Let's begin with a 63-residue minibinder and its target, a DNA-(apurinic or apyrimidinic site) lyase from Lacticaseibacillus manihotivorans. Every structure here, and the effect of every sequence change, comes from computation rather than measurement.

The target sequence: MANLFLQFAKHKKPIKSVILDQNVVAGVGNIYADETLWRAKINPMQPACTLKRSEADALHDQIIAVLGESIKLGGTTVHTFVSADGRTGGFQDKLQVYGKQGTPCPRCGTEIVKTKVGQRGTHYCPQCQPLRKRVMH

The starting design: SPPPYRRLAARIAREAGLPPSEQEELERWLLRNFSEEDVRGFARNPEMRRLLRGFVVRFILPQ

Here is the predicted structure of the unmutated complex.
């Protein structure tokens, strides 16, 4: 089985940029990247090569969870269709951080912030997703 | 007919040109990580299948 930890160790750039790069995690759009990093409690600016093995494993698990949840909602990508008559929850109701800047983090209540990572609008919780200076594996 | 996870693995292997050993590894990975319902969903949704394919080819299979 491939090891995400070893794949991430190859890259000095931010982990968000790694999972968005063509052919690193193909098809993981900006929305999924922000949502999975929040679920895994990983700062999007954390250099990929500084992730601990436990963090890489958590990110793997959260990518799987998000893909599974998305397929259950009818399998549309970043534009998950809500029911035509509005009686089911919308795609917005499933997002935890994407587009939610200025609102409280669902986990800790800290205001979600928006910044840029590689020219991409990026949403995260600064309390839940702390940026570590340097961590040895 | 083959179980849904084997059908999905075969479809992805054909799309990505995977050798039989990687197809078998994909079968095991699908069984471990997704329900049968999820696997059927990926089989019916080309865009979500493409996302899954990209992830497994890049991170799961290329060792």
């Amino acid at each position: 089985m491939a090891n995400l930890f070893l794949q991430f160790a190859k890259h000095k750039k931010p982990i968000k940029s790694v999972i968005l790069d063509q052919n690193v995690v193909a098809g993981v759009g900006n929305i999924y990247a922000d949502e999975t990093l929040w679920r895994a409690k990983i700062n999007p600016m954390q250099p990929a090569c500084t992730l601990k093995r436990s963090e890489a494993d958590a990110l793997h698990d959260q990518i799987i969870a998000v893909l599974g949840e998305s397929i259950k909602l009818g399998g549309t990508t970043v534009h998950t269709f809500v029911s035509a008559d509005g009686r089911t929850g919308g795609f917005q109701d499933k997002l935890q951080v994407y587009g939610k800047q200025g609102t409280p983090c669902p986990r800790c209540g800290t205001e979600i912030v928006k910044t840029k990572v590689g020219q991409r609008g990026t949403h995260y919780c600064p309390q839940c997703q702390p940026l570590r200076k340097r961590v040895m594996h | 007919s083959p179980p849904p996870y084997r059908r999905l693995a075969a479809r992805i292997a054909r799309e990505a040109g995977l050798p039989p050993s990687e197809q078998e590894e994909l079968e095991r990975w699908l069984l471990r990580n997704f329900s049968e319902e999820d696997v059927r969903g990926f089989a019916r949704n080309p865009e979500m299948r493409r996302l899954l394919r990209g992830f497994v080819v890049r991170f799961i299979l290329p060792q």

The binder lies against a largely hydrophobic surface. Its Trp29 and Asn33 in helix 2, with Phe34 in the following loop, gather around the target's Ile64. Asp38, Phe42, Asn45 and Met48 surround the target's Ile71, and Asp38 also forms a salt bridge to the target's Lys72. From helix 4, Phe55 rests on the target's His60 and Ile63, Arg58 on its Val24, and Phe59 on its Leu4, Gln7 and Phe8.

## Mutant 1: positions 34, 58 and 59

The binder with Phe34→Met/Arg58→Lys/Phe59→Glu is predicted to be a far weaker hit than the starting design. It has no reliable pose, so we can only reason from the old contacts. Methionine and lysine keep some of the character of the residues they replace, whereas glutamate brings a charge to the target's greasy Leu4 and Phe8. That makes it a suspect, though the three changes can't be separated.

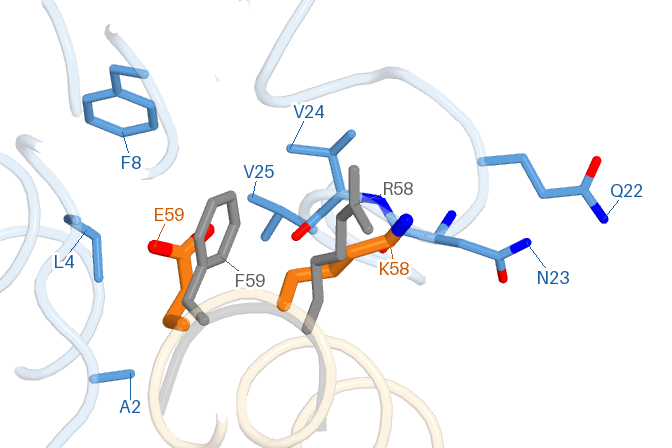
Phe59→Glu and Arg58→Lys laid onto the earlier pose near the target's Leu4, Phe8 and Val24, with old side chains gray, new ones orange and target residues blue. Only one of the repeated predictions is pictured each time, with dashes for its possible hydrogen bonds; a bond that most other predictions lack is treated as absent in the text.

## Mutant 2: positions 41, 47 and 48

One would expect Gly41→Ile/Glu47→Leu/Met48→Gln to bind much more weakly than the starting design. Again, no dependable pose emerges. Gly41 in helix 3 only grazes the target's Ile71, and Glu47 has no lasting contact, but Met48 in helix 4 covers the target's Leu67, Ile71 and Gly75. A polar amide may suit that patch poorly, or isoleucine may crowd it.

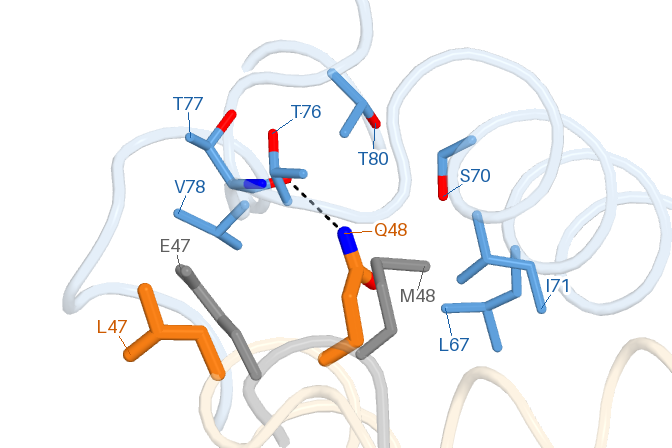
Met48→Gln and Glu47→Leu, with the target's Leu67, Ser70 and Ile71.

## Mutant 3: positions 34, 55 and 63

If Phe34→Ser/Phe55→Ala/Gln63→Phe goes ahead, the starting design remains by far the better predicted binder. The mutant's placement is uncertain. Two rings disappear, one from the target's Ile64 and one from its His60 and Ile63. A new ring at the binder's tip, where Gln63 merely brushes the target, presumably can't replace that packing.

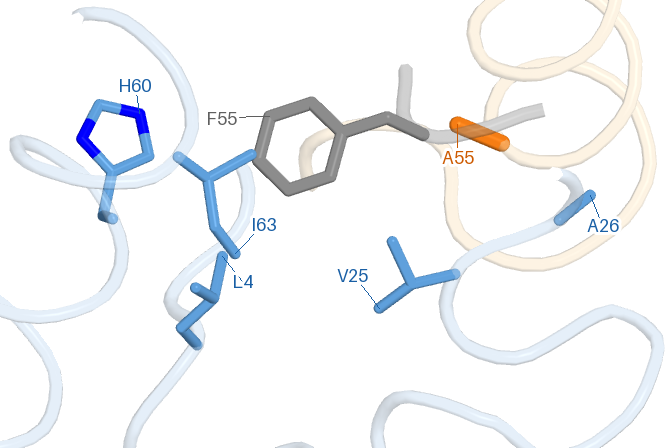
Phe55→Ala laid onto the earlier pose, with the target's Leu4, His60 and Ile63.

## Mutant 4: positions 42, 58 and 59

My prediction is that Phe42→Met/Arg58→His/Phe59→Leu weakens binding. Met42 keeps the target's Ile71 but loses its Leu67, and His58 leaves the target's Val24 and hardly reaches its Asp21. Leu59 holds the target's Leu4, exchanging Gln7 and Phe8 for Ile19. The binder's Glu25 and Phe55 gain contacts, apparently too little compensation, and we stay with the starting design.

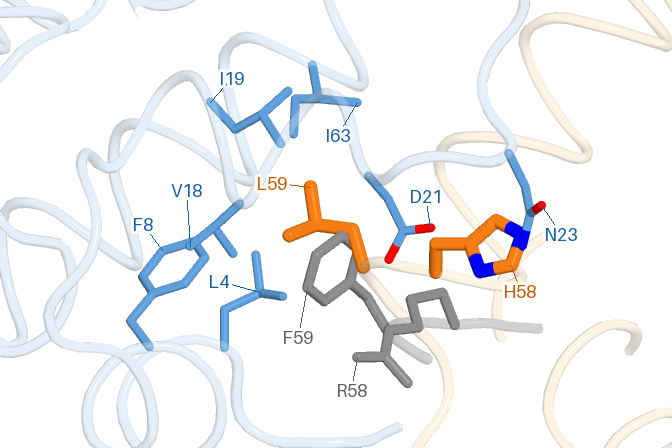
Phe59→Leu and Arg58→His, with the target's Leu4, Phe8, Ile19 and Asp21.

## Mutant 5: position 61

With Leu61→Lys, the binder is predicted to be a much weaker hit. Leu61, in the tail after helix 4, has no persistent target contact, yet the mutant has no trustworthy pose. The contacts don't explain this; perhaps leucine supports the binder's own fold.

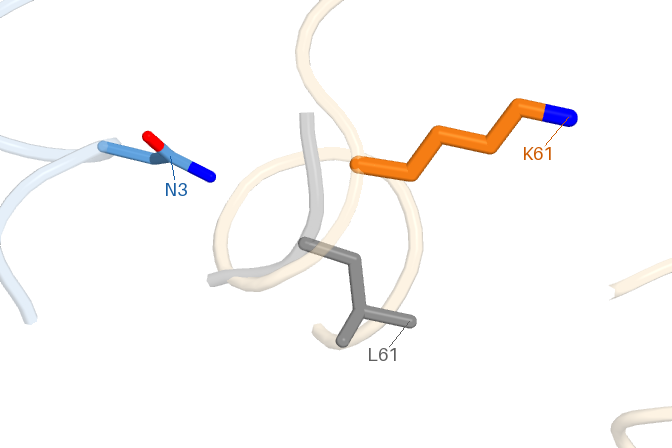
Leu61→Lys, with the target's Asn3.

## Mutant 6: position 51

We would expect Leu51→Ala to bind about as tightly as the starting design. Leu51 in helix 4 skims several target residues, including Val28, Tyr32 and Leu67, while alanine skims only Ala26. Such glancing contacts seem to contribute little in this pose. The substitution isn't kept.

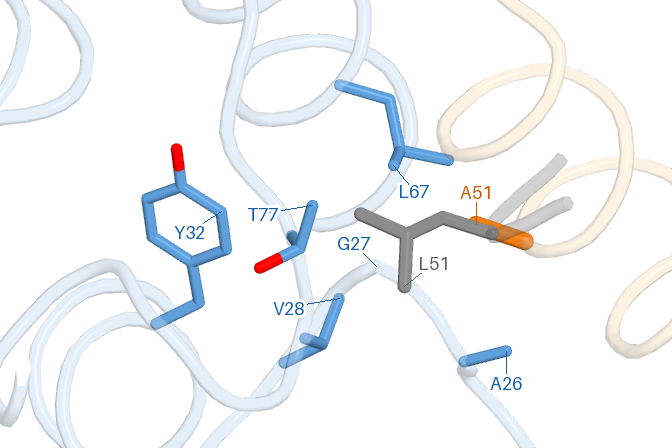
Leu51→Ala, with the target's Ala26, Val28, Tyr32 and Leu67.

## Mutant 7: position 29

If we make Trp29→Tyr, the starting design is predicted to be outperformed. Tryptophan in helix 2 packs against the target's Ile64. Tyrosine keeps that contact and both packs against and hydrogen-bonds to the target's His60. A ring tipped with a hydroxyl plausibly suits this pairing of a hydrophobic and a polar neighbor. This becomes the best design so far.

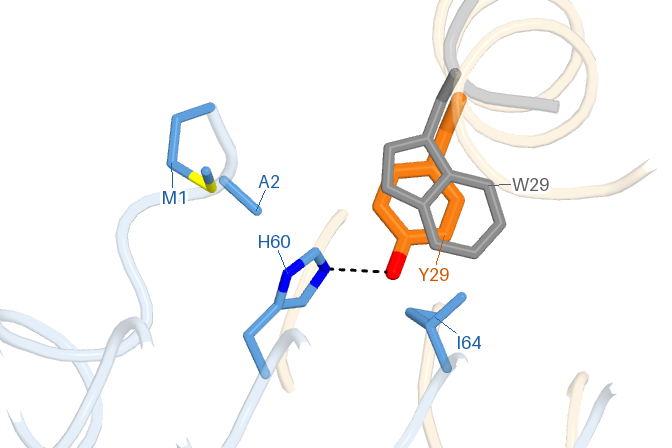
Trp29→Tyr, with the target's His60 and Ile64.

## Mutant 8: positions 29, 48 and 55

My expectation is that Tyr29→His/Met48→Leu/Phe55→Tyr greatly weakens binding relative to the best design so far. The shorter His29 loses the hydrogen bond to the target's His60 and only grazes that residue and Ile64. In helix 4, Leu48 retains the target's Tyr32 and Ile71 and adds Ser70, while Tyr55 keeps its packing and makes its own bond to His60. That bond doesn't rescue the combination, possibly because position 29 has lost its grip.

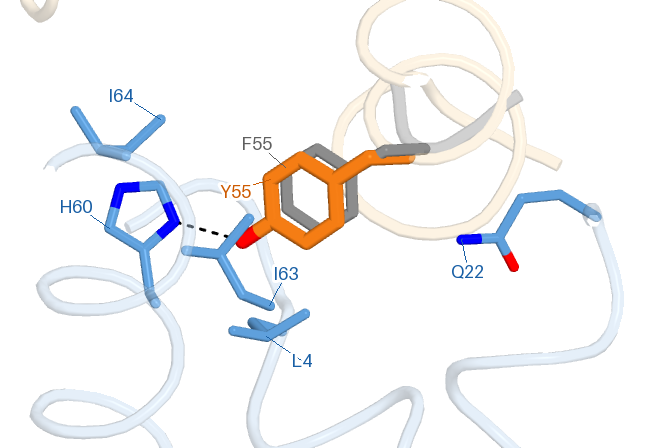
Phe55→Tyr, with the target's His60, Ile63 and Ile64.

## Mutant 9: positions 33, 38 and 47

The binder with Asn33→Tyr/Asp38→Ile/Glu47→Asp is a stronger predicted hit than the best design so far. Tyr33 in helix 2 extends from the target's Ile64 to its Met1 and His60. Ile38 in helix 3 gives up the salt bridge but packs on the target's Gly68, Ile71 and Lys72. Position 47 slips from the target's Val28 to a light touch on Val25.

Elsewhere, the binder's Glu37 and Pro62 gain the target's Lys72 and Gln7, respectively, while Asn45 leaves its Ile71. Broader nonpolar packing may explain the gain, though no single substitution can claim it. All three are carried forward.

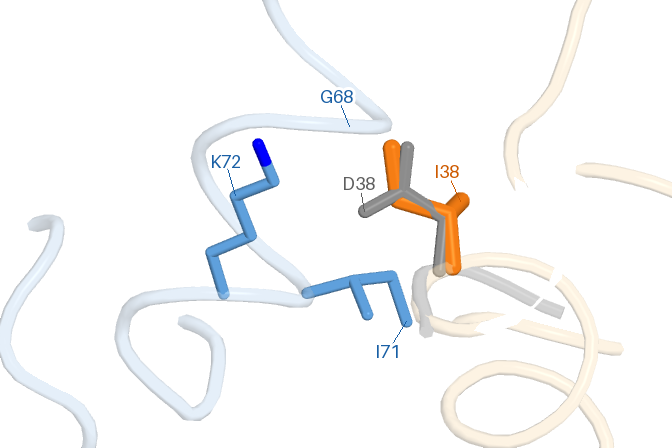
Asp38→Ile, with the target's Gly68, Ile71 and Lys72.

## Mutant 10: position 54

One would expect Gly54→Lys to bind more weakly than the best design so far. Glycine in helix 4 just brushes the target's Asp21, whereas lysine packs on its Val24. Meanwhile, the binder's Arg58 trades a hydrogen bond to the target's Val18 backbone for one to His11, and Pro62 loses the target's Gln7. The added bulk may displace this end of the binder.

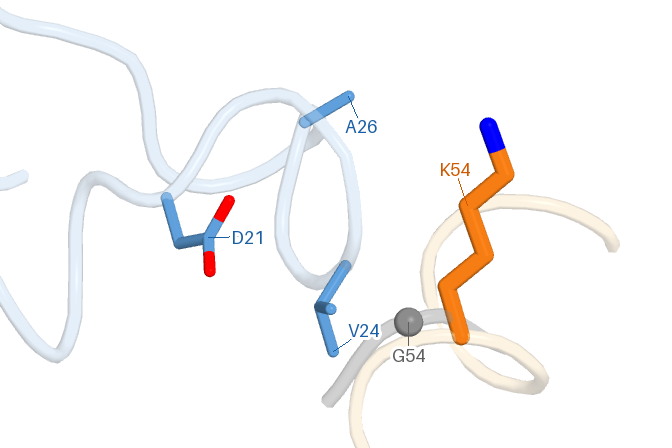
Gly54→Lys, with the target's Asp21, Val24 and Ala26.

## Mutant 11: positions 42, 51 and 58

Should Phe42→Ile/Leu51→Ile/Arg58→Pro go ahead, the best design so far is predicted to remain much the better binder. Ile42 still meets the target's Ile71, but position 51 loses the packing it now has on the target's Val24 and Tyr32. Pro58 lacks arginine's bond to the target's Val18 and may distort helix 4. The binder's Tyr33, Phe59 and Pro62 also shed contacts, though Phe34 gains one.

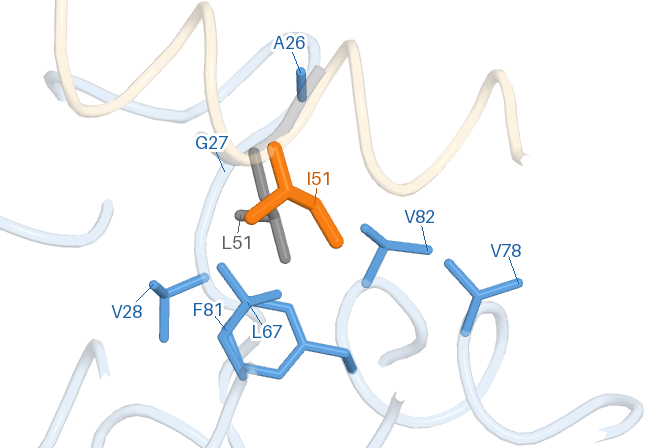
Leu51→Ile, with the target's Val28, Leu67 and Phe81.

## Mutant 12: position 42

My prediction is that Phe42→Leu leaves binding about unchanged. Leucine in helix 3 keeps the target's Ile71 and, with the binder's Leu52, picks up its Leu67. In exchange, Tyr29 and Tyr33 lose the target's Ile64, and Met48 loses its Leu67. A ring seems dispensable here, but we keep phenylalanine.

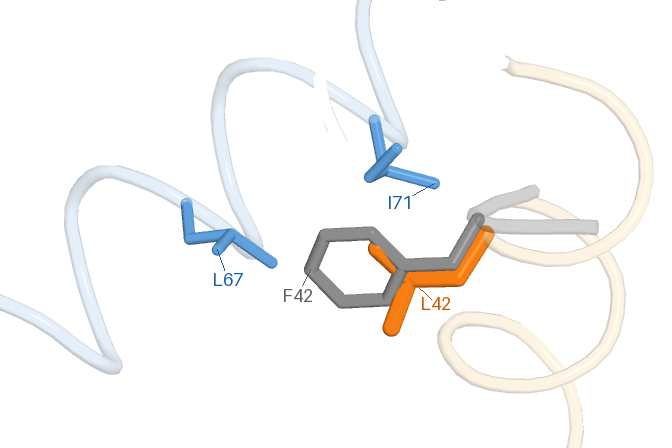
Phe42→Leu, with the target's Leu67 and Ile71.

## Mutant 13: positions 33, 47 and 51

With Tyr33→Asn/Asp47→Glu/Leu51→Ala, we have a far weaker predicted hit than the best design so far. Asn33 retains only the target's Ile64, Glu47 finds no regular partner, and Ala51 no longer packs on the target's Val24 and Tyr32. The binder's Arg58 also loses its hydrogen bond, although Phe59 gains a backbone bond to the target's Leu4. Alanine was tolerated earlier, but leucine makes firmer contacts in this design, so its loss may matter alongside the tyrosine's.

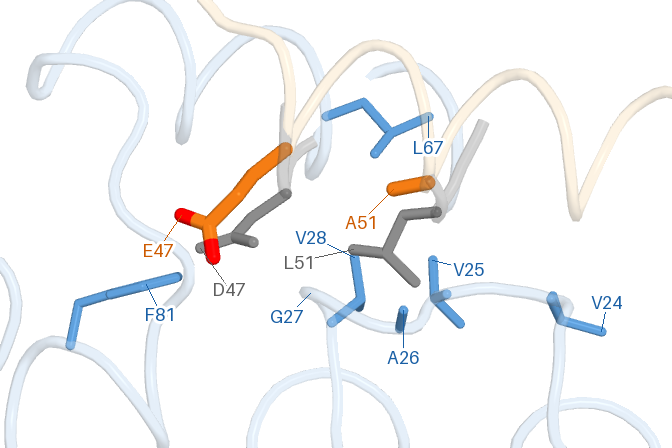
Leu51→Ala and Asp47→Glu, with the target's Val24, Val25 and Val28.

## Mutant 14: position 32

We would expect Arg32→Asp to bind far more weakly than the best design so far. Neither side chain makes a sustained target contact from helix 2, and only Pro62's packing on the target's Gln7 is lost, which hardly explains the drop. Aspartate reverses the charge and is a poor helix former, so it may unsettle the helix carrying both interface tyrosines.

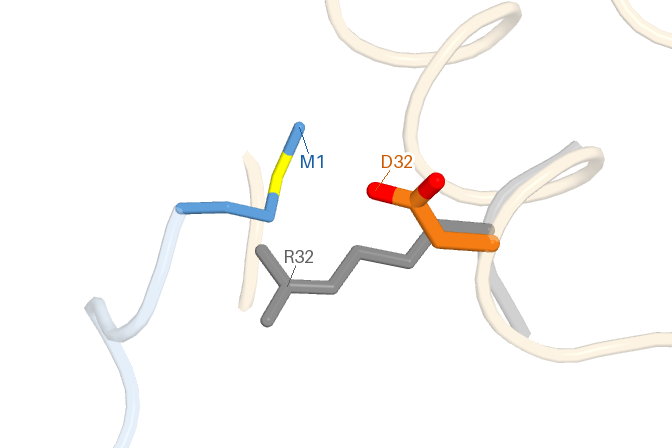
Arg32→Asp, with the target's Met1.

## Mutant 15: position 58

If we make Arg58→Glu, the best design so far stays the better predicted binder. From helix 4, arginine hydrogen-bonds to the target's Val18 backbone, presumably at the carbonyl. Glutamate can't donate such a bond and only skims the target's Gln7 and Gln22, which probably accounts for the decline.

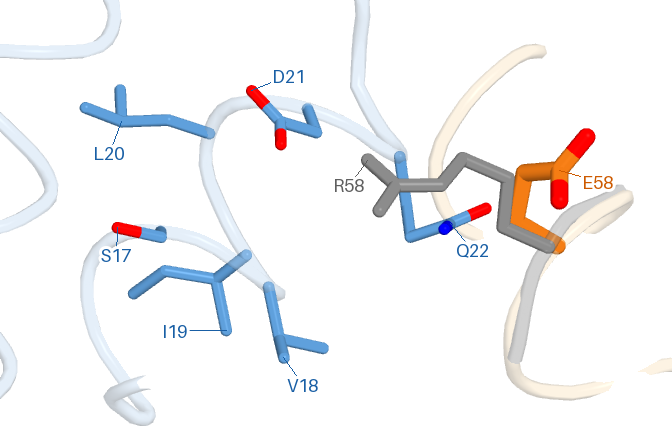
Arg58→Glu, with the target's Val18, Asp21 and Gln22.

## Mutant 16: positions 29, 33 and 38

My expectation is that Tyr29→Leu/Tyr33→Met/Ile38→Tyr sharply weakens binding. No convincing pose is found. Both rings leave the target's His60 and Ile64, taking Tyr29's hydrogen bond with them, while a bulky ring replaces isoleucine against the target's Gly68, Ile71 and Lys72. Lost packing, crowding or both could be responsible.

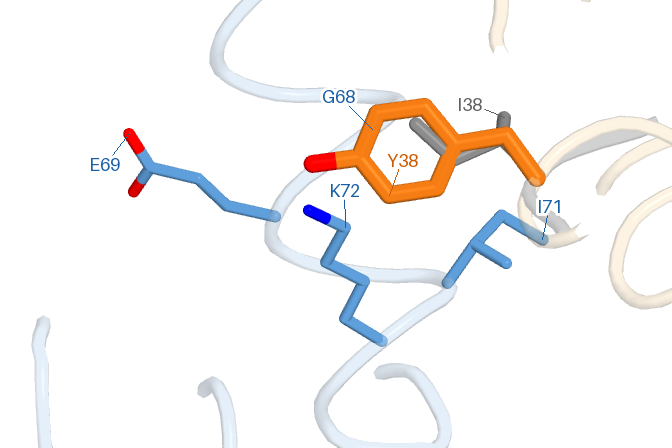
Ile38→Tyr laid onto the earlier pose, with the target's Gly68, Ile71 and Lys72.

## The final design and its target

The overall best is mutant 9, carrying Trp29→Tyr/Asn33→Tyr/Asp38→Ile/Glu47→Asp. It has a confidently modelled interface and is predicted to bind far better than the starting design.

Its sequence: SPPPYRRLAARIAREAGLPPSEQEELERYLLRYFSEEIVRGFARNPDMRRLLRGFVVRFILPQ

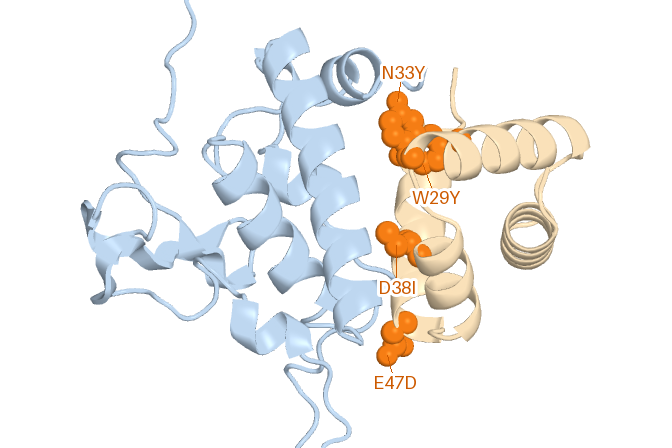
The whole final complex, with the target pale blue, the binder pale orange and the side chains that differ from the start as orange spheres.

So what does this target want? The predictions favor aromatic side chains at binder positions 29, 33, 34 and 55, around the target's His60, Ile63 and Ile64. The clearest case is Tyr29, which combines packing with a hydrogen bond; evidence for the others comes from combined changes.

Around the target's Leu67 and Ile71, they favor hydrophobic residues: isoleucine at binder position 38, phenylalanine or leucine at 42, and methionine at 48. The original salt bridge appears expendable. Farther along helix 4, the favored design sets Leu51 against the target's Val24 and Tyr32, lets Arg58 bond to its Val18 backbone, and rests Phe59 among its Leu4, Phe8, Val18 and Ile19.

The predictions argue against lysine at binder position 54, glutamate at 58 and, less directly, small or polar replacements for the large hydrophobic contacts. They also disfavor aspartate at 32 and lysine at 61, so even a position with no steady target contact may not be free to change.